A tryptophan on a target helix, next to a loop bearing arginine, tyrosine and glutamine, is the landmark of this binding site. The target is an RNase III domain-containing protein from Herpotrichiellaceae, possibly a single domain of it, and the binder is an 89-residue minibinder. Every structure and binding outcome here is computed, not measured.

Target sequence: MAQIQFDLTRAEEITRYQFRDRGLLYEALQSATRDRDELTGEIHESDGNRRLAKLGFAVLELAVVDEWFRRGMSHRELDLLRKKFLAKDYLSDAAQQKALHTCLSMSQRQENIAAPPMTMKLVLSAVMGAVWLDADLNLSEGLNNVKWVMQTFGSVYLYCS

Starting binder: HETRPEALERAPELAEEYYLASRRALRQFEAAGGDPALAPRFARRRRELLELTDGLERYVRTSPALRDEDVDFFVAQIDNIRRVLDGML

The two are predicted to dock like this:
Amino acid sequence: MAQIQFDLTRAEEITRYQFRDRGLLYEALQSATRDRDELTGEIHESDGNRRLAKLGFAVLELAVVDEWFRRGMSHRELDLLRKKFLAKDYLSDAAQQKALHTCLSMSQRQENIAAPPMTMKLVLSAVMGAVWLDADLNLSEGLNNVKWVMQTFGSVYLYCS
Amino acid sequence: HETRPEALERAPELAEEYYLASRRALRQFEAAGGDPALAPRFARRRRELLELTDGLERYVRTSPALRDEDVDFFVAQIDNIRRVLDGML
């Protein structure tokens, strides 16, 4: 429990977002698992953050397209924005540069191993989904919060560039 | 005199600065474990950070360079900072 609270606190510092429902953030930090039941030998699987990550990636795309639209930018500029800000490698690199991988729940032997790029893309996307849901259907607040977190990770002014 | 690009560069920097300062204060408050000798110090620090945050809100709401949607964006981040400071109650 103390490690979980420490990881959540670190993630709130890294994302620059204070959650109302920290359970959403906890879910966003969970990797998919595949565990064998010790008594029956059966395989148990959990999606971890993957459902939340699908939501979060859709919201990320909405944020990029919304900014593009509001700025009156060209279709060519939209292609460039999408190619840059929604790319797996970009999202993974951004998450790792801010040390978001240090907030993941990992086995003791894996604590010193850098997280795989797909894992980091899923985590960052799931965090965006959690931020969106944390606004509790206040859609404009939720989108603004996602844009804020994107700006923190992207180092690009969505309103300016 | 301030342009919109200048305001959109300045306001996020202040919002980030005040958020991180508030997180540091909250960590120190939590580490103190409710020590009554330190309570006045934390109350003073919380008040200082709220005053800075209120000033940022005033700046954002009165800037002629910012549009209504810019104001809405930064008000959300101002509320974000206040949520951190609410943890020091």

At the start, binder helix 1 lies against target E12, E13 and the loop beginning at R16. Binder helix 3 runs from the tryptophan, target W148, along that same loop to R20. Each mutant is made from, and compared with, the best binder so far, called the working design.

Binder P12, in helix 1, only grazes target W148 and Q151. Does P12A improve predicted binding?

Result: Yes, and P12A enters the working design. Alanine brushes the same residues and target C160, so contacts explain little. The likely benefit is a steadier helix, since alanine supplies the backbone NH that proline lacks.

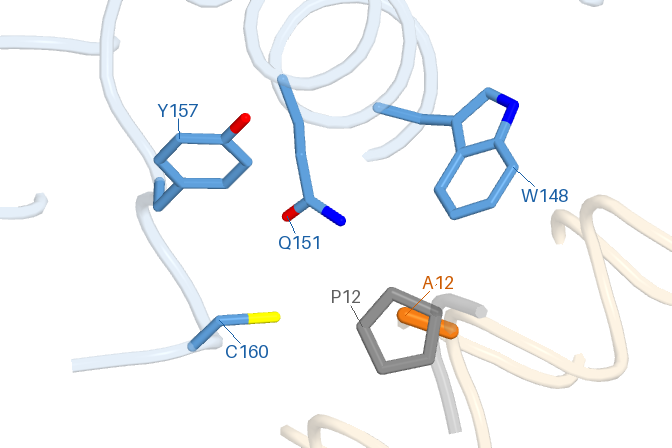
P12A near target W148, Q151 and C160, with the old side chain gray, the new one orange and target residues blue. Only one of the repeated predictions is pictured each time, with dashes for its possible hydrogen bonds; some don't hold up in repeat predictions, and the text doesn't count them.

Binder Y19, in helix 1, rests against target R16 and Y17 and hydrogen-bonds to the backbone of E12 and Y17. Is Y19K expected to hold the target more firmly than the working design does?

Result: No, far less firmly. The mutant cannot be placed reliably on the target. A flexible, positive lysine is probably a poor replacement for a flat ring beside target R16.

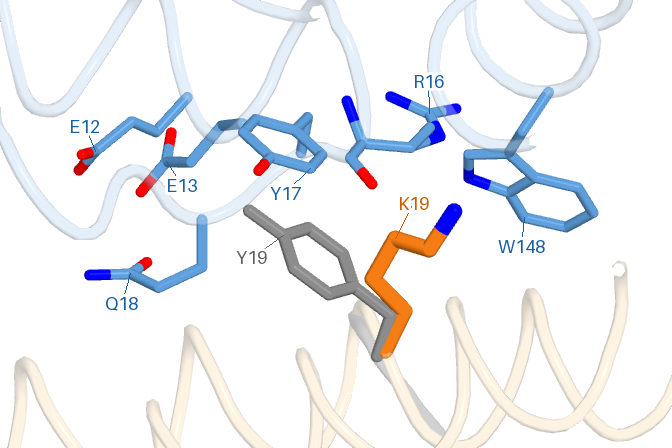
Y19K laid onto the working design's pose, near target E12, R16 and Y17.

Binder R83, in helix 3, lies along target Y17, Q18 and the like-charged R20, and hydrogen-bonds to the Q18 backbone. How would you characterise predicted binding after R83I?

Result: Severely impaired, with no dependable model of the complex. Short, branched isoleucine presumably cannot match arginine's reach, and its side chain offers no hydrogen bond.

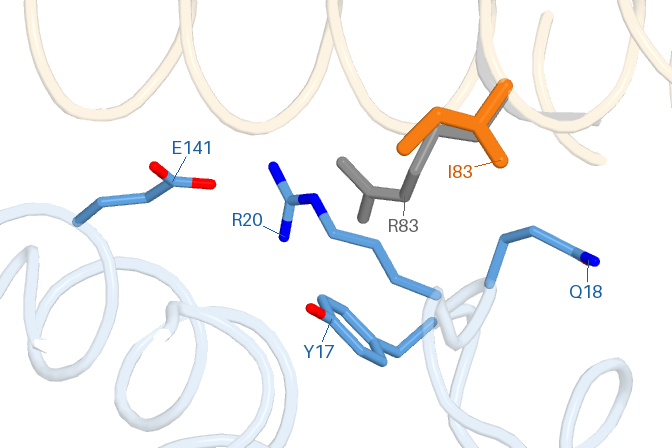
R83I superimposed on the working design, beside target Y17, Q18 and R20.

Consider R83M, which replaces the same arginine against target Y17, Q18 and R20 with a long, uncharged side chain. Does it raise, lower or preserve modelled binding?

Result: It lowers it sharply, and no convincing bound arrangement emerges. Length and flexibility appear insufficient without arginine's polar tip, even though a positive charge near target R20 is removed.

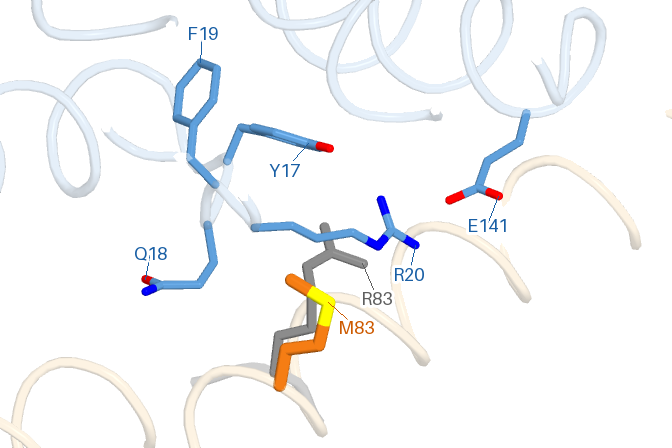
R83M overlaid on the working design's pose, with target Y17, Q18 and R20.

Binder Q77, in helix 3, leans on target W148. Does Q77H improve computed binding?

Result: No, it makes it much worse. Histidine touches target R16 and W148 and hydrogen-bonds to the tryptophan. Other contacts appear too, including binder F74 with W148, while binder E16 loses its own contact with W148. A rigid ring here may disturb how the helices sit around the tryptophan.

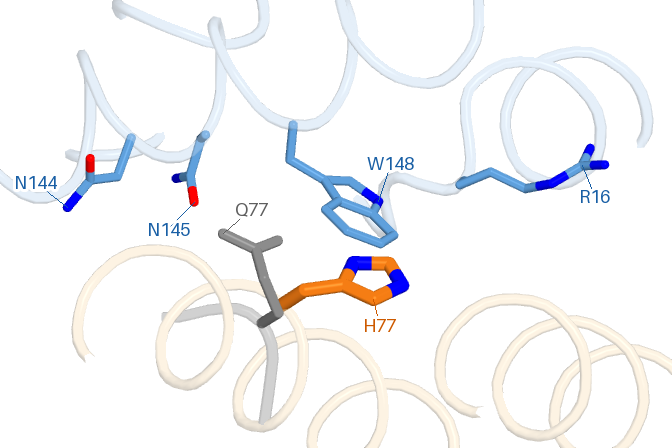
Q77H among target R16, N144, N145 and W148.

R83K keeps a positive charge where the binder's arginine meets target Y17, Q18 and R20. Would you expect the target to be bound more firmly?

Result: No, the prediction is for far weaker binding. Lysine hydrogen-bonds to target Y17 and the Q18 backbone and still lies against Q18 and R20, but it no longer packs against Y17. Arginine's broad, flat guanidinium group may matter more than charge alone.

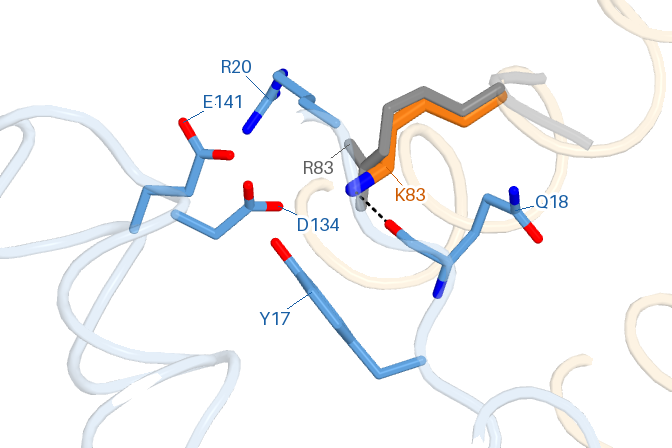
R83K with target Y17, Q18, R20 and E141.

R83E reverses the charge of the binder arginine that contacts target Y17, Q18 and R20. What is the predicted binding outcome?

Result: Greatly impaired binding, with no trustworthy placement of the binder. Glutamate could in principle attract target R20, but it cannot donate a hydrogen bond to the loop backbone and probably fails to reproduce arginine's fit. The working design keeps R83.

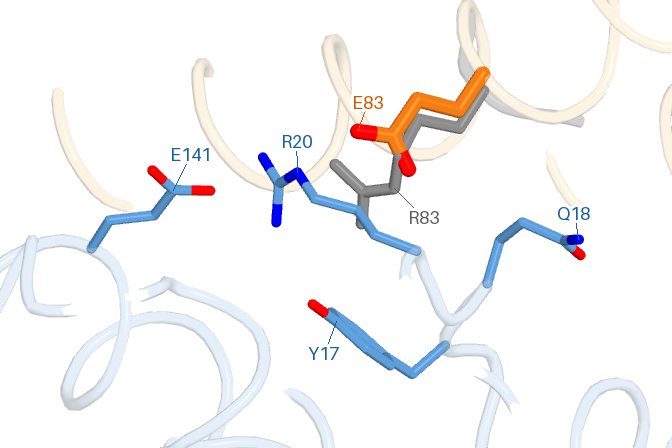
R83E laid onto the working design's pose, near target Y17, Q18, R20 and E141.

Consider Y19A, which trims the binder tyrosine lying on target R16 and Y17 to a methyl group. Does predicted binding rise, fall or hold?

Result: It falls steeply, and the binder's position becomes uncertain. Alanine suits a helix well, so the loss most likely reflects the missing side-chain contacts with the target.

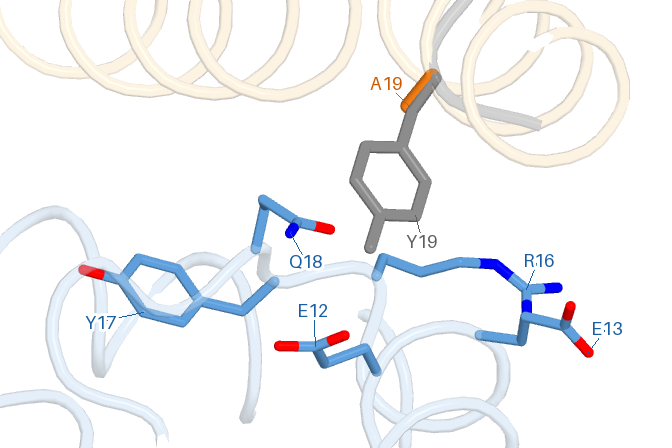
Y19A superimposed on the working design, with target E12, R16, Y17 and Q18.

Binder F73, in helix 3, nestles among target N144, K147, W148 and Y159. Does F73I improve modelled binding?

Result: No, it makes it worse. Isoleucine keeps target K147 and W148 and reaches L158, but gives up N144 and Y159. New contacts from binder F74, A76 and Q77 do not make up the difference, and R83 packs less against target Q18. The aromatic ring probably covers this patch better than a smaller, branched group.

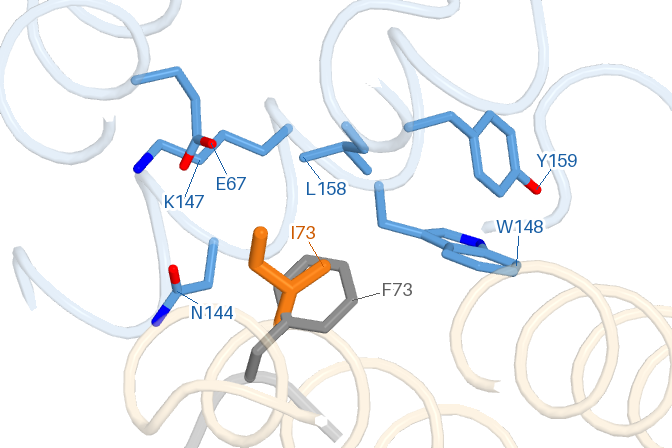
F73I beside target N144, K147, W148, L158 and Y159.

Y19M puts a flexible hydrophobic chain where the binder's tyrosine meets target E12, R16 and Y17. Is the predicted grip any firmer than the working design's?

Result: No, it is much weaker. Methionine retains only target R16. Binder R23 gains a salt bridge to target E13, while binder E16 parts from W148. Hydrophobicity alone seems inadequate here, perhaps because it takes a ring to span both R16 and Y17.

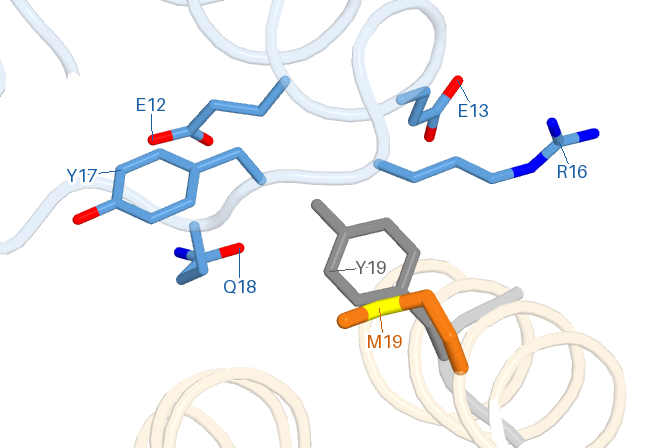
Y19M near target E12, E13, R16 and Y17.

Binder N80, in helix 3, touches target Y17 and hydrogen-bonds to the backbone of R16 and Q18. How would you describe computed binding with N80M?

Result: Impaired. Methionine lies against the same stretch of loop without the hydrogen bonds, and binder L8 and F73 lose touch with target Y159. Asparagine's amide can both donate and accept hydrogen bonds, which probably suits exposed backbone better than a nonpolar cover does.

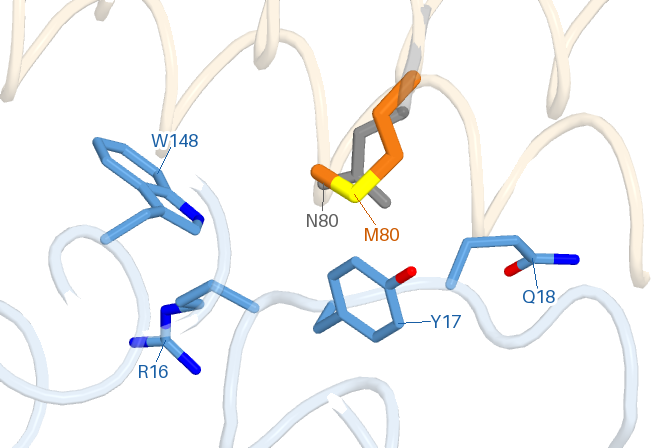
N80M with target R16, Y17, Q18 and W148.

Consider V84Q, at a helix 3 position where the binder's valine rests on target Q18. Does it raise, lower or preserve predicted binding?

Result: It lowers it greatly. Glutamine still touches target Q18, but binder R83 stops packing against that residue. The longer side chain may crowd its neighbour, though the contacts hardly explain so large a drop.

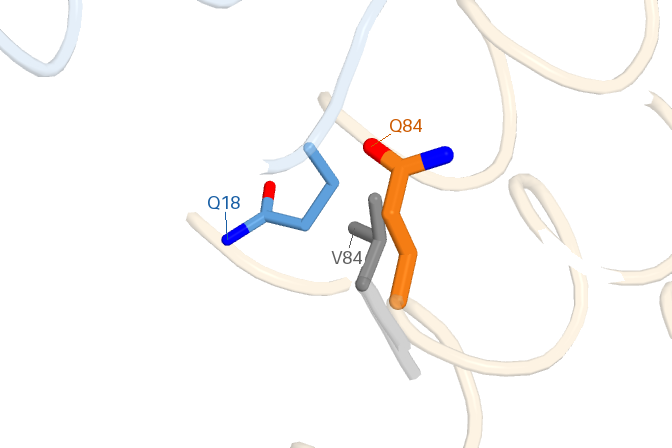
V84Q next to target Q18.

Binder A76, in helix 3, makes only glancing contact with target E141, N144 and N145. Does A76P improve predicted binding?

Result: No, it is roughly neutral, and the working design keeps alanine. Proline settles against target E141, binder Q77 hydrogen-bonds to N145, and binder E16 loses contact with W148. The added contacts may offset proline's usual cost in a helix.

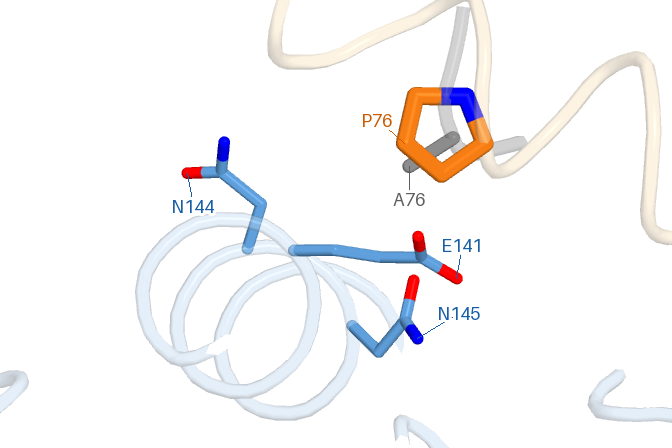
A76P beside target E141, N144 and N145.

Q77F places an aromatic ring where the binder's glutamine meets target W148. Do you expect a firmer hold on the target?

Result: No, the modelled hold is far weaker. Phenylalanine contacts target R16 and W148, and binder F74 also reaches W148, while binder E16 loses W148 and F73 loses Y159. The resemblance to the histidine mutant suggests that a ring at position 77 unsettles the surrounding fit.

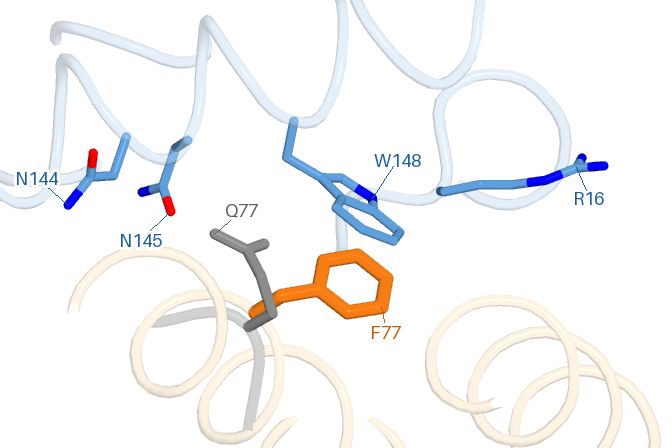
Q77F among target R16, N144, N145 and W148.

Binder E16, in helix 1, forms a salt bridge with target R16 and touches W148. How would you characterise the predicted effect of E16W?

Result: Badly impaired binding, with no reliable bound structure. The substitution removes the charge partner of target R16 and adds considerable bulk, and either could be responsible.

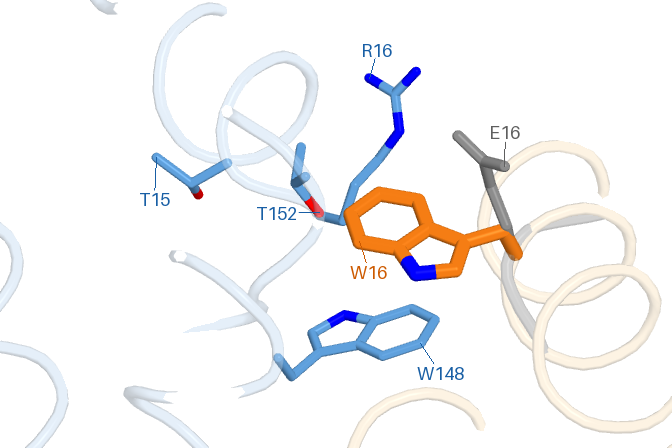
E16W overlaid on the working design's pose, near target R16 and W148.

Consider Y19F, which removes the hydroxyl from the binder tyrosine that lies on target R16 and Y17 and bonds to the E12 and Y17 backbone. Does computed binding rise, fall or hold?

Result: It rises, and Y19F joins the working design. Phenylalanine forgoes the hydrogen bonds but spreads across target R16, Y17 and Q18. Binder R23 gains packing and a salt bridge with target E13, and binder Q77 bonds to the N144 backbone, although F73 loses target Y159. Given the lysine, alanine and methionine mutants, the ring appears to be the essential part, and it may seat better without the hydroxyl.

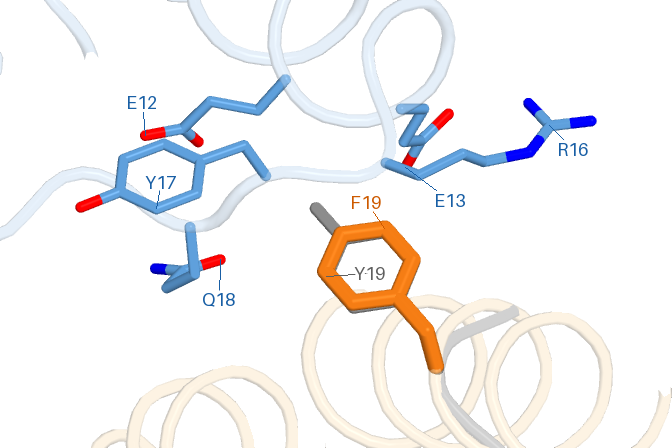
Y19F with target E12, E13, R16, Y17 and Q18.

Binder D79, in helix 3, has no consistent contact with the target. Does D79K improve predicted binding?

Result: Yes, and D79K is carried forward. Lysine forms a salt bridge with target E141, while binder R83 gives up its own bridge to E141 and binder Q77 loses its bond to the N144 backbone. The gain plausibly comes from replacing a negative charge near an acidic residue with a positive one long enough to reach it.

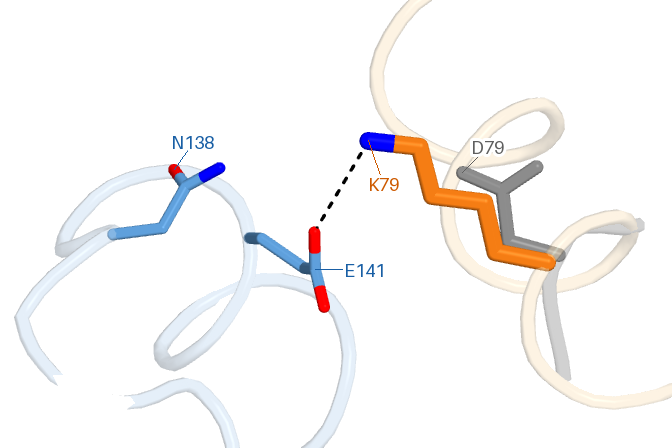
D79K near target N138 and E141.

Binder L26, in helix 1, just brushes target Q18. Is L26R predicted to leave the target more firmly bound?

Result: No, about as firmly, so leucine stays. Arginine likewise only skims target Q18, and binder R23 is no longer close to the like-charged target R22. This position is probably too peripheral for the substitution to matter.

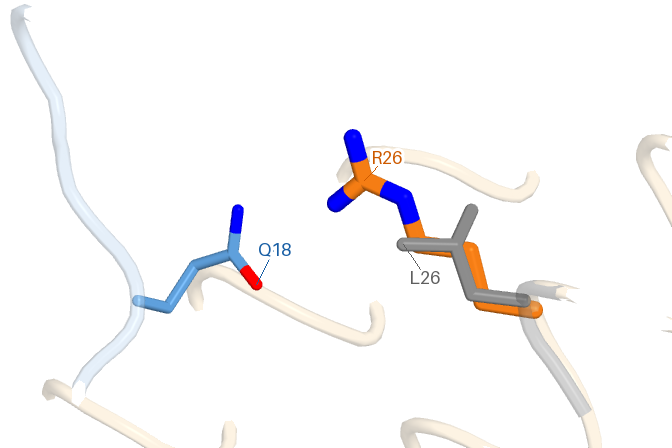
L26R next to target Q18.

The best design overall combines P12A, Y19F and D79K. It is predicted to bind far better than the starting binder, and its interface is modelled with confidence.

Final binder: HETRPEALERAAELAEEYFLASRRALRQFEAAGGDPALAPRFARRRRELLELTDGLERYVRTSPALRDEDVDFFVAQIKNIRRVLDGML

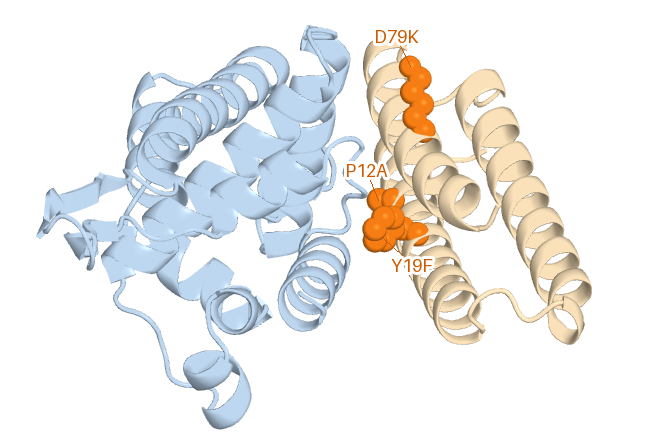
The final complex, with the target pale blue, the binder pale orange and the side chains from P12A, Y19F and D79K as orange spheres.

The predictions favor a binder that fits closely along the target loop from R16 to R20. That means an aromatic ring at binder position 19, preferably phenylalanine, an asparagine at 80 to hydrogen-bond with the backbone, an arginine at 83 and a compact valine at 84. Around target W148, they favor binder E16 paired with target R16, a phenylalanine at 73 and a glutamine at 77.

Positive side chains suit the target's acidic patches: binder K79 meets E141, while binder R23 pairs with E12 and E13 and R27 with E13, although neither arginine is tested by substitution. At binder position 12, helix-friendly alanine is preferred to proline, and positions 26 and 76 tolerate the substitutions tried.

The predictions argue against removing the ring at 19 or 73, introducing one at 16 or 77, swapping the amide at 80 for a hydrophobic chain, putting glutamine at 84, or replacing R83, even with lysine. On this target, they reward a side chain's shape and chemical fit more than extra contacts alone.